Antibody Fv design against an HPr family phosphocarrier protein

The target is an HPr family phosphocarrier protein from Domibacillus sp. DTU_2020_1001157_1_SI_ALB_TIR_016. The site lies mostly on its strands, where hydrophobic M1, I7, V36, F42, M63 and V65 mix with charged E3, K5, K38 and E61, beside R40 in a loop. Nothing here was made or assayed: structures and binding effects are all predictions.

Target sequence: MVEKKVIVQLQNGLQARGAAHFVQKASNFESNITIVLKQRKFIAAKSIMGVMASAIKKGEEVMLVADGSNEQKSEAALEAFLLNQE

Starting Fv: VH: QVQLVQSGAEVKKPGASVKVSCKASGYTFTDYNLNWVRQAPGQGLEWMGNISASSGSTNYNEKFKNRVTMTRDTSTSTVYMELSSLRSEDTAVYYCAREQRSKFAYWGQGTLVTVSS VL: DIVMTQSPDSLAVSLGERATINCKSSQSLLFENFGRNVLTWYQQKPGQPPKLLIYWASTRASGVPDRFSGSGSGTDFTLTISSLQAEDVAVYYCQNIFGFLSTFGGGTKVEIK

Modelled complex:
């Protein structure tokens, strides 16, 4: 299990198109991937409905948690996406 | 081998500030969060907060939020904890600890801070 | 905001006997998406930093003797020392830690009877 705190740098956070791209990228990995919010709210990274409903904004700190055979690779890829480095 | 080496003991007067350092070695510094935990004489462990070595982002225990500042220097692989407006009840051993997978496997040796008039 | 309550505050156990320490959280520690309880146990001897014993409620850390075991789920957790040894005299702490916040239990002092 890999866990990393990330300050979201996407201009529009995780809304509509950003949420869809994030979920698509997460779904390409076998790892179990979760976004954790400060209120101990857990968002499945592969759930489009969950990610869109989360209303995650630019500047919000989240914790990205990946568990599985490619946990480091999936965490790094999704972190880079949240940091607007793609 | 992972090591966390803290600065030496401090004696302070009430109202002063103290800054404790924690130098990390034996691992990639920016991969982990560092936590600060204190223990007053004869008392239990009290979590003060953490800092992300990569981003510098901090989370503080509400008890200390207005008095504590945590910083890091990636060029020296060092984390700092500064506690201001010291009181006698701040007399404690202050530990840094590396967070990984919801556990603290590596701890610094501790820094005794004594606050006396 | 999670409160961690340990019991008993102190425990006297004869050598070779079983020691049982309880930890209760004010909220579930189950990380639902991973099916893991985020609960950690430490041992602390005088003048030393805490030493990791158990993480994820039941996983023994490297180098920890088999006589230490963790159990429980949700809000109720137990650390068991199956056959107390002289070197097990210490204070034991439970902890919830999950990236943004952490809380320790109040500690349980284990002594030889």
């Amino acid at each position: 299990m890999v866990e990393k705190k990330v300050i979201v740098q996407l201009q529009n956070g995780l809304q509509a198109r950003g949420a869809a791209h994030f979920v698509q990228k997460a779904s390409n990995f076998e790892s179990n991937i979760t976004i954790v919010l400060k209120q101990r709210k857990f968002i499945a990274a592969k759930s489009i409905m969950g990610v869109m409903a989360s209303a995650i904004k630019k500047g919000e700190e989240v914790m990205l948690v990946a568990d599985g055979s490619n946990e480091q690779k999936s965490e790094a890829a999704l972190e880079a996406f949240l940091l607007n480095q793609e | 081998q992972v090591q966390l080496v803290q600065s030496g003991a401090e004696v302070k007067k009430p109202g002063a500030s103290v800054k404790v350092s924690c130098k990390a070695s034996g691992y990639t510094f920016t991969d982990y969060n560092l936590n600060w935990v204190r223990q007053a004489p004869g008392q239990g462990l009290e979590w003060m907060g953490n800092i992300s070595a990569s981003s510098g982002s901090t989370n503080y225990n509400e008890k200390f939020k207005n008095r504590v500042t945590m910083t890091r220097d990636t060029s020296t692989s060092t984390v700092y904890m500064e506690l201001s407006s010291l009181r006698s009840e701040d007399t404690a051993v202050y530990y840094c600890a590396r967070e990984q997978r919801s556990k603290f496997a590596y701890w610094g040796q501790g820094t005794l801070v004594t606050v006396s008039s | 905001d999670i409160v961690m309550t340990q019991s008993p505050d102190s425990l006297a156990v004869s050598l070779g006997e079983r020691a049982t320490i309880n930890c209760k959280s004010s909220q579930s520690l189950l990380f639902e998406n991973f099916g893991r309880n985020v609960l950690t146990w430490y041992q602390q001897k005088p003048g030393q930093p805490p030493k990791l014993l158990i993480y994820w409620a039941s996983t023994r850390a490297s180098g920890v003797p088999d006589r230490f075991s963790g159990s429980g789920s949700g809000t109720d957790f137990t650390l068991t020392i199956s056959s107390l040894q002289a070197e097990d005299v210490a204070v034991y702490y439970c902890q919830n830690i999950f990236g943004f916040l952490s809380t320790f239990g109040g500690g349980t002092k284990v002594e030889i009877k």

Numbering is sequential along each chain. Binder residues are labelled VH or VL, and unlabelled residues are the target's. Each mutant is built on and compared with the current lead, initially the starting Fv.

The first mutant swaps VH D to N at position 31, R to K at 101 and S to F at 102. Predicted affinity increases greatly, making it the current lead. In CDR-H3, VH F102 trades serine's backbone hydrogen bond to E3 for packing on M1 and M63. VH K101 keeps its own backbone bond to E3 and packs on M1 instead of hydrogen bonding to it. VH 31 makes no steady contact either way. Covering the methionines plausibly helps, though no swap is isolated.

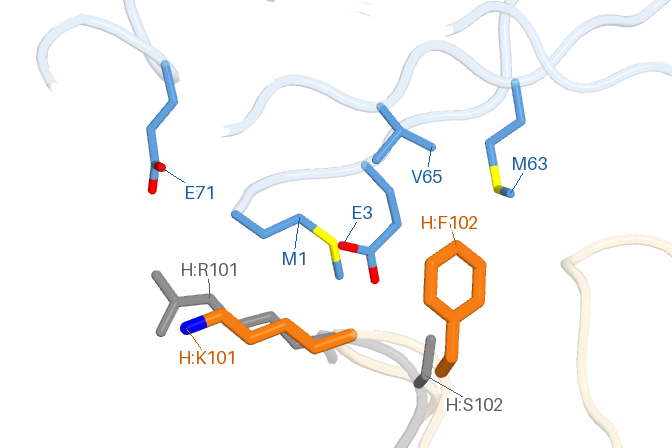
VH R to K at 101 and S to F at 102 near M1, E3 and M63, with old side chains gray, new ones orange and target residues blue. In every panel, a dashed line is a polar contact in that particular model; the text follows the consensus of the predictions, so the two can differ.

Next come VH N to T at position 33, VH F to S at 102 and VL G to E at 99. Predicted binding is sharply reduced. VH S102 hydrogen bonds to E3 but gives up the methionines, and VH T33 only grazes K5, where asparagine packed. VL E99 gains a salt bridge to R40 and loses glycine's backbone bond to K5. The new polar contacts apparently cannot cover the losses.

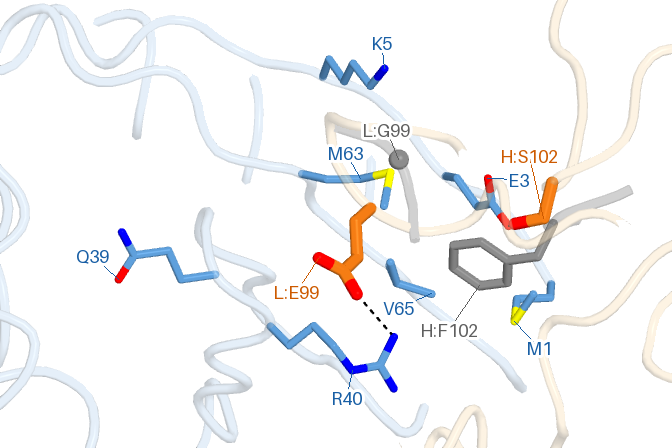
VL G to E at 99 and VH F to S at 102, with M1, E3, K5, R40 and M63.

Two VL phenylalanines are swapped, F to I at position 31 and F to D at 98. This mutant is expected to be a stronger binder and becomes the current lead. VL I31 still packs on F42, now joined by VL N33 and F34. In CDR-L3, VL D98 only brushes R40, where the ring packed. An acid may suit this basic neighbourhood, although no salt bridge appears.

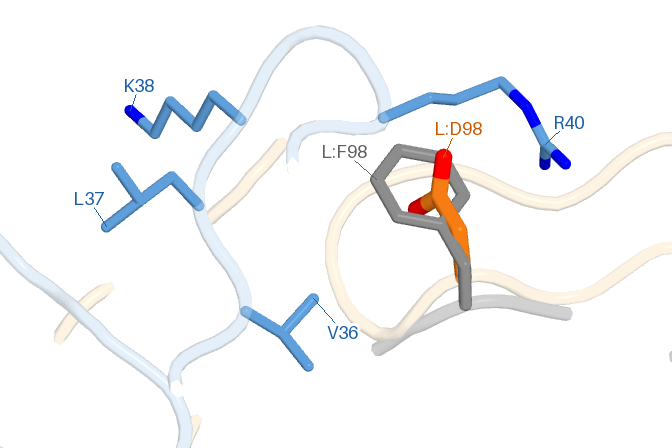
VL F to D at 98, beside V36, L37, K38 and R40.

With VH N to D at position 33 and VL F to R at 100, predicted affinity decreases steeply. VH D33 adds a salt bridge to K5. However, VL F100 lay across K5, V36, L37, K38, E61, V62 and M63, and arginine retains only K38. Losing that broad aromatic contact is the likely cost.

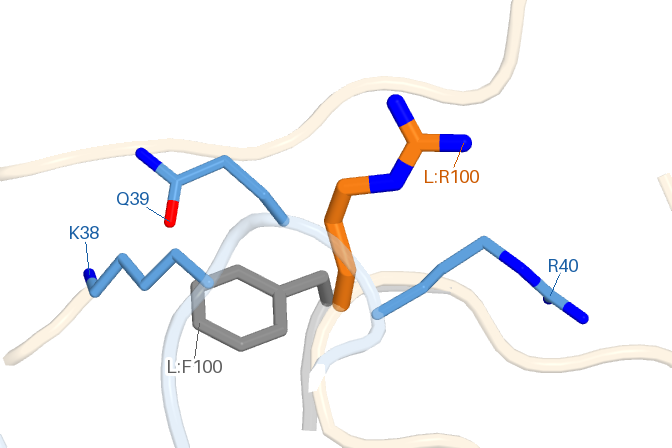
VL F to R at 100 near K38 and R40, with the old binder laid onto the new pose.

Swapping VH N to I at position 33 leaves predicted binding unchanged, and the current lead stays. Both residues pack on K5, suggesting that the amide is dispensable.

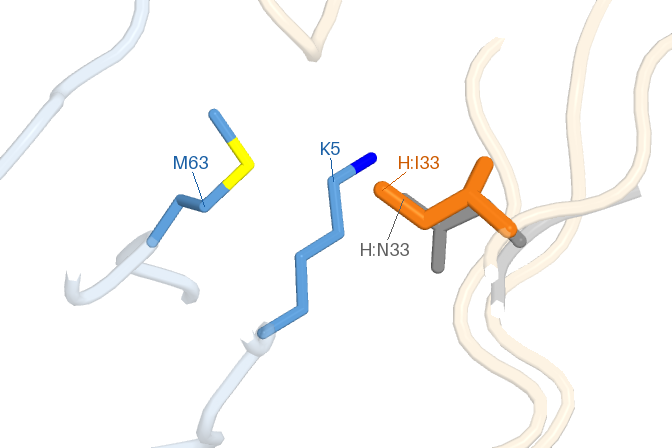
VH N to I at 33, with K5 and M63.

VL W to M at position 56, in CDR-L2, is predicted to be harmful. Methionine still packs on M1, but VL F34 loses F42. The broad, rigid indole may support this part of the interface better than a flexible chain.

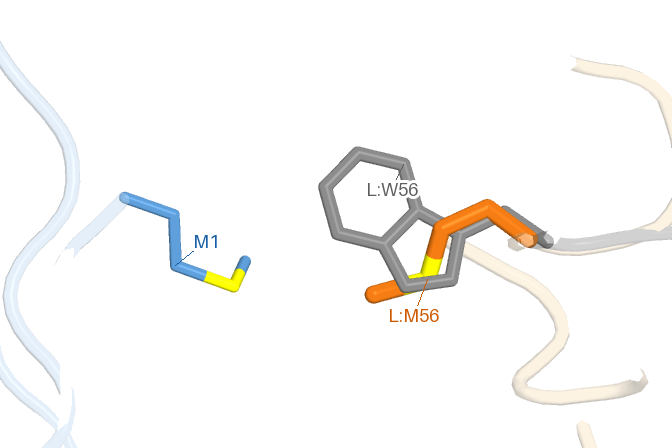
VL W to M at 56, against M1.

VL I to V at position 31 is predicted to be harmless, without displacing the current lead. Valine packs on F42 too, so isoleucine's extra carbon seems to add little.

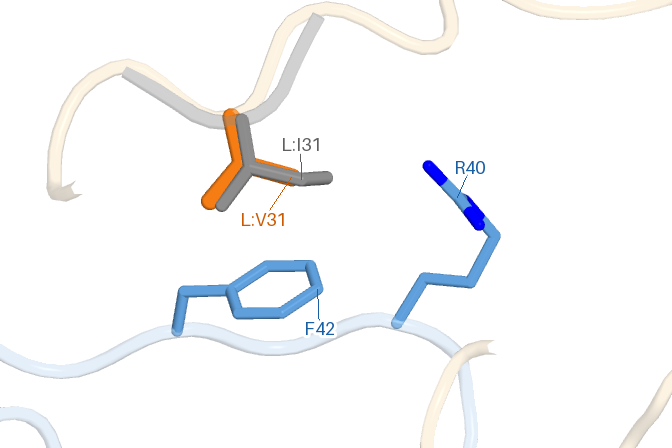
VL I to V at 31, with R40 and F42.

Another mutant combines VH S to A at position 52, VH Q to K at 100 and VL D to W at 98. Predicted affinity holds about level, and the swaps are not kept. VH 52 still packs on K5, and VH 100 still skims E3. VL W98 adds packing on V36, K38 and R40, while VL N96 loses its hydrogen bond to R40, so gain and loss may cancel.

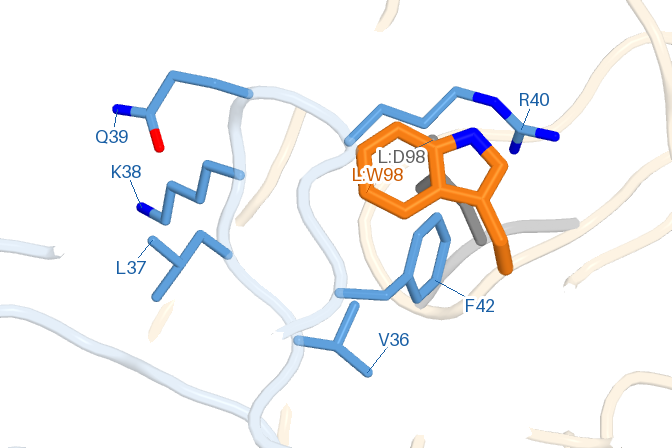
VL D to W at 98, among V36, K38, R40 and F42.

VH K to L at position 101, with VL Q to W at 27 and F to G at 34, gives what is expected to be a much weaker binder. VH L101 keeps the E3 backbone bond and packs on M1, V2 and E3, while VL 27 remains peripheral. Glycine in CDR-L1 forfeits the packing of VL F34 on M1, T34, F42 and V65, probably the main damage.

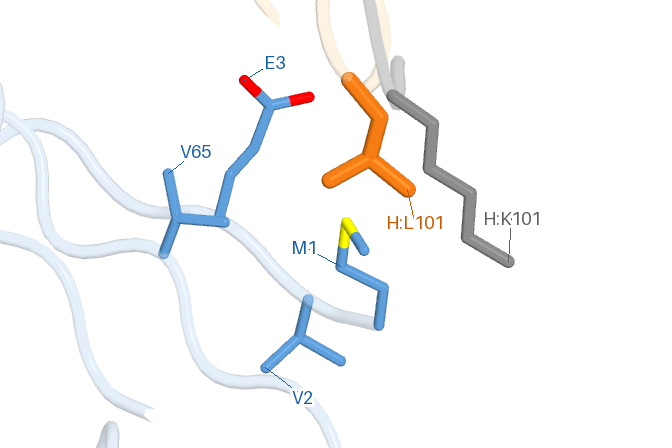
VH K to L at 101, with M1, V2, E3 and V65.

CDR-L3 takes VL N to Q at position 96, D to R at 98 and F to M at 100. Predicted binding is greatly reduced, and the pose shifts. VL Q96 loses the R40 hydrogen bond, VL R98 brings positive charge near R40, and VL M100 keeps none of phenylalanine's broad packing. Each could contribute.

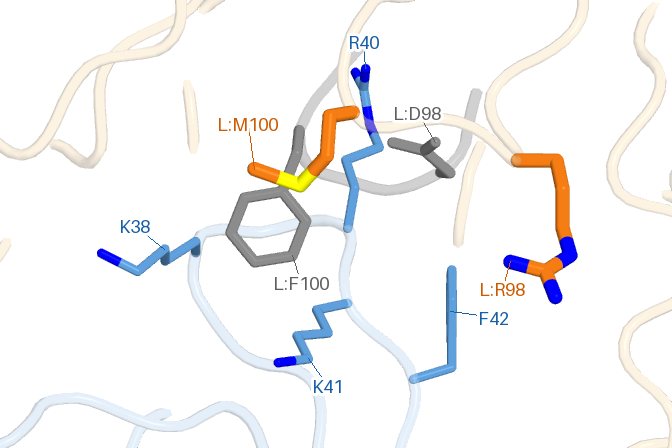
VL F to M at 100 and D to R at 98 near K38, R40 and F42, with the old binder laid onto the new pose.

For VH S to A at position 55, in CDR-H2, predicted binding is improved, and this mutant becomes the current lead. Alanine packs on I7 as serine did, and VH S57 now packs on I7 and E61, though VH N33 leaves K5. A methyl group probably suits hydrophobic I7 better than a hydroxyl.

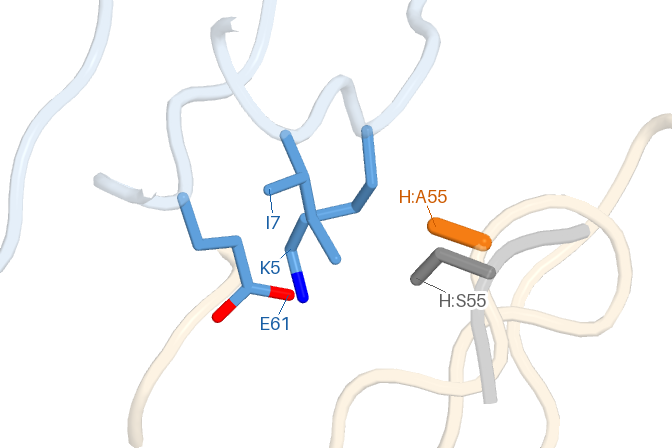
VH S to A at 55, with K5, I7 and E61.

Pairing VH S to T at position 57 with VL G to N at 99 is predicted to be very harmful. VH T57 keeps the hydrogen bond to E61 but loses its packing on I7 and E61, and VH A55 leaves I7. VL N99 packs on M63 at the expense of the K5 backbone bond. Both replacements for this glycine lose that bond, hinting that a side chain fits poorly, though neither is tried alone.

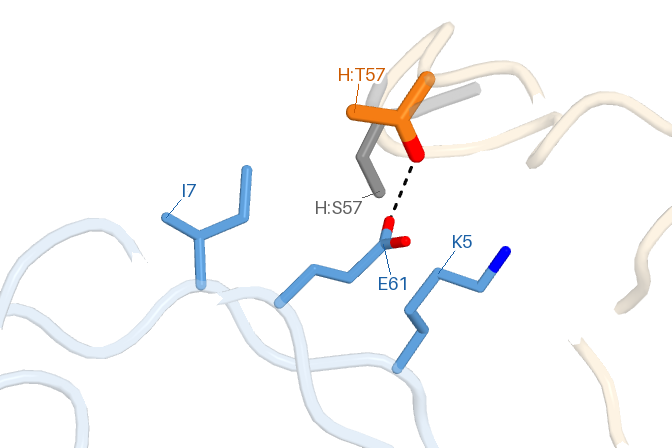
VH S to T at 57, with K5, I7 and E61.

After VH N to R at position 59, predicted affinity decreases. The hydrogen bond to E61 becomes a salt bridge, but arginine also lies against like-charged K38, and VH S57 loses its packing. Repulsion and crowding may outweigh the ion pair.

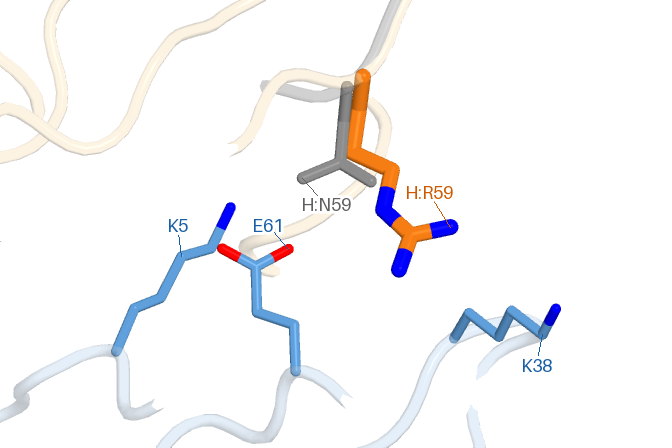
VH N to R at 59, with K5, K38 and E61.

VL D to F at position 98 restores the starting residue, and predicted affinity decreases markedly. The ring packs on K38 and R40, which aspartate hardly engaged, yet VH A55 and S57 lose I7 and VH E99 sits near like-charged E3. This supports aspartate's part in the earlier gain. Bulk alone is an unlikely explanation, since tryptophan was tolerated alongside other swaps.

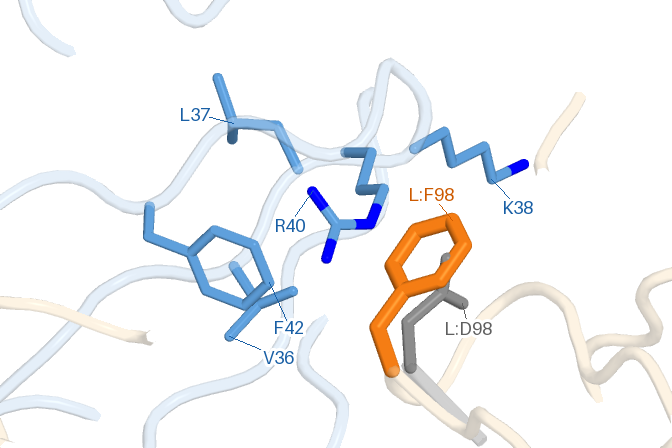
VL D to F at 98, among V36, K38, R40 and F42.

A mutant with VL N to Q at position 33, F to Y at 34 and D to F at 98 is expected to be a weaker binder. VL Q33 adds a hydrogen bond to the F42 backbone, VL Y34 retains phenylalanine's contacts, and VL F98 again packs on K38 and R40. The drop is milder than with VL F98 alone, so the CDR-L1 pair may partly compensate.

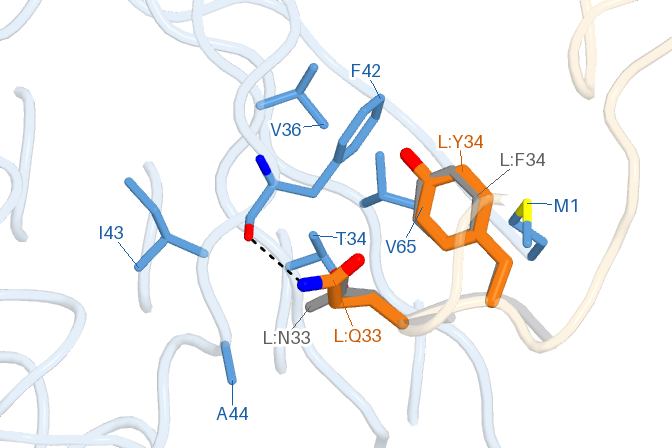
VL F to Y at 34 and N to Q at 33, with M1, T34, F42 and V65.

With VH N to H at both position 31 and position 59, predicted binding is reduced. VH 31 stays marginal, near E3. VH H59 keeps the E61 hydrogen bond and adds packing on K38, but VH S57 loses its packing, as it did with arginine. Larger residues at VH 59 may unsettle CDR-H2.

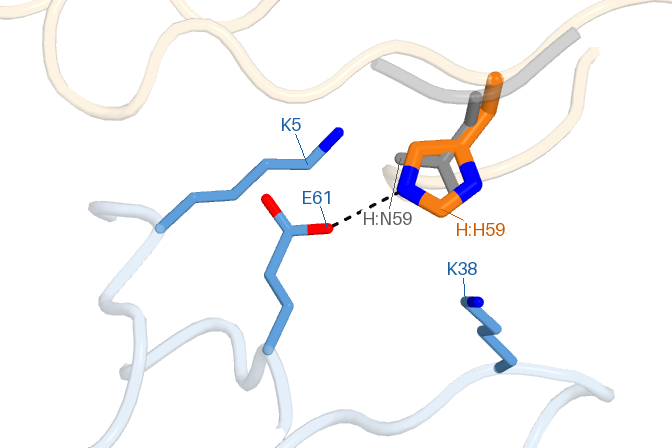
VH N to H at 59, with K5, K38 and E61.

VL S to Y at position 28, I to L at 31 and R to V at 36 are together predicted to be harmful. VL 28 keeps its backbone bond to R40 and VL 31 its packing on F42, while VL V36 loses arginine's faint contact with M1 and D67. VL N33 and F34 both come off F42, which may explain the decline.

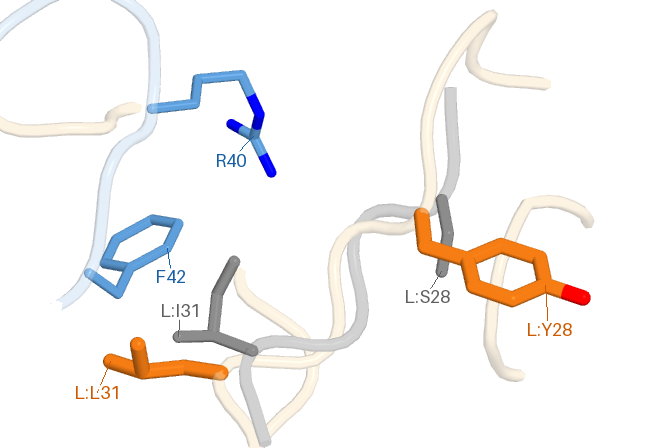
VL I to L at 31 and S to Y at 28, with R40 and F42.

The best design overall carries VH N31, A55, K101 and F102 with VL I31 and D98. Its modelled interface is confident, and it is predicted to bind far better than the start.

Final Fv: VH: QVQLVQSGAEVKKPGASVKVSCKASGYTFTNYNLNWVRQAPGQGLEWMGNISASAGSTNYNEKFKNRVTMTRDTSTSTVYMELSSLRSEDTAVYYCAREQKFKFAYWGQGTLVTVSS VL: DIVMTQSPDSLAVSLGERATINCKSSQSLLIENFGRNVLTWYQQKPGQPPKLLIYWASTRASGVPDRFSGSGSGTDFTLTISSLQAEDVAVYYCQNIDGFLSTFGGGTKVEIK

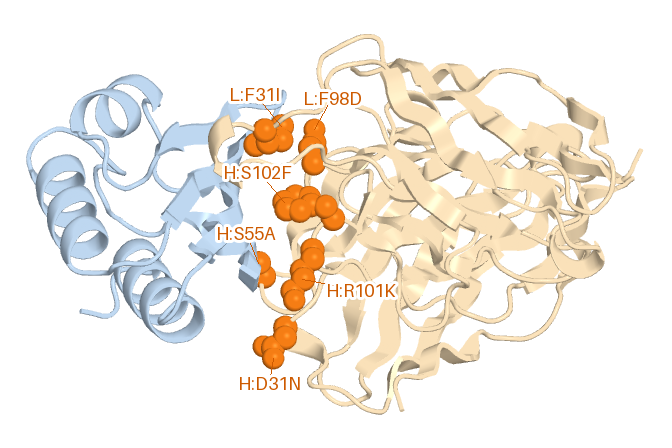
The final complex, with the target pale blue, the binder pale orange and side chains that differ from the start as orange spheres.

The predictions favor aromatic cover for this target's strands: VL F100 across V36, K38, M63 and their neighbours, VH F102 on M1 and M63, VL W56 on M1, and a ring at VL 34 over M1, T34, F42 and V65. Isoleucine or valine suffices at VL 31 against F42. Around I7 and E61 they favor compact residues, namely VH A55, S57 and N59. Near R40, they favor aspartate over phenylalanine at VL 98. The backbone bonds from VH 101 to E3 and VL G99 to K5 appear worth preserving. The changes to avoid are removing those aromatic rings, enlarging VH 59, bringing positive charge near K38 or R40, and giving up existing packing for a new salt bridge.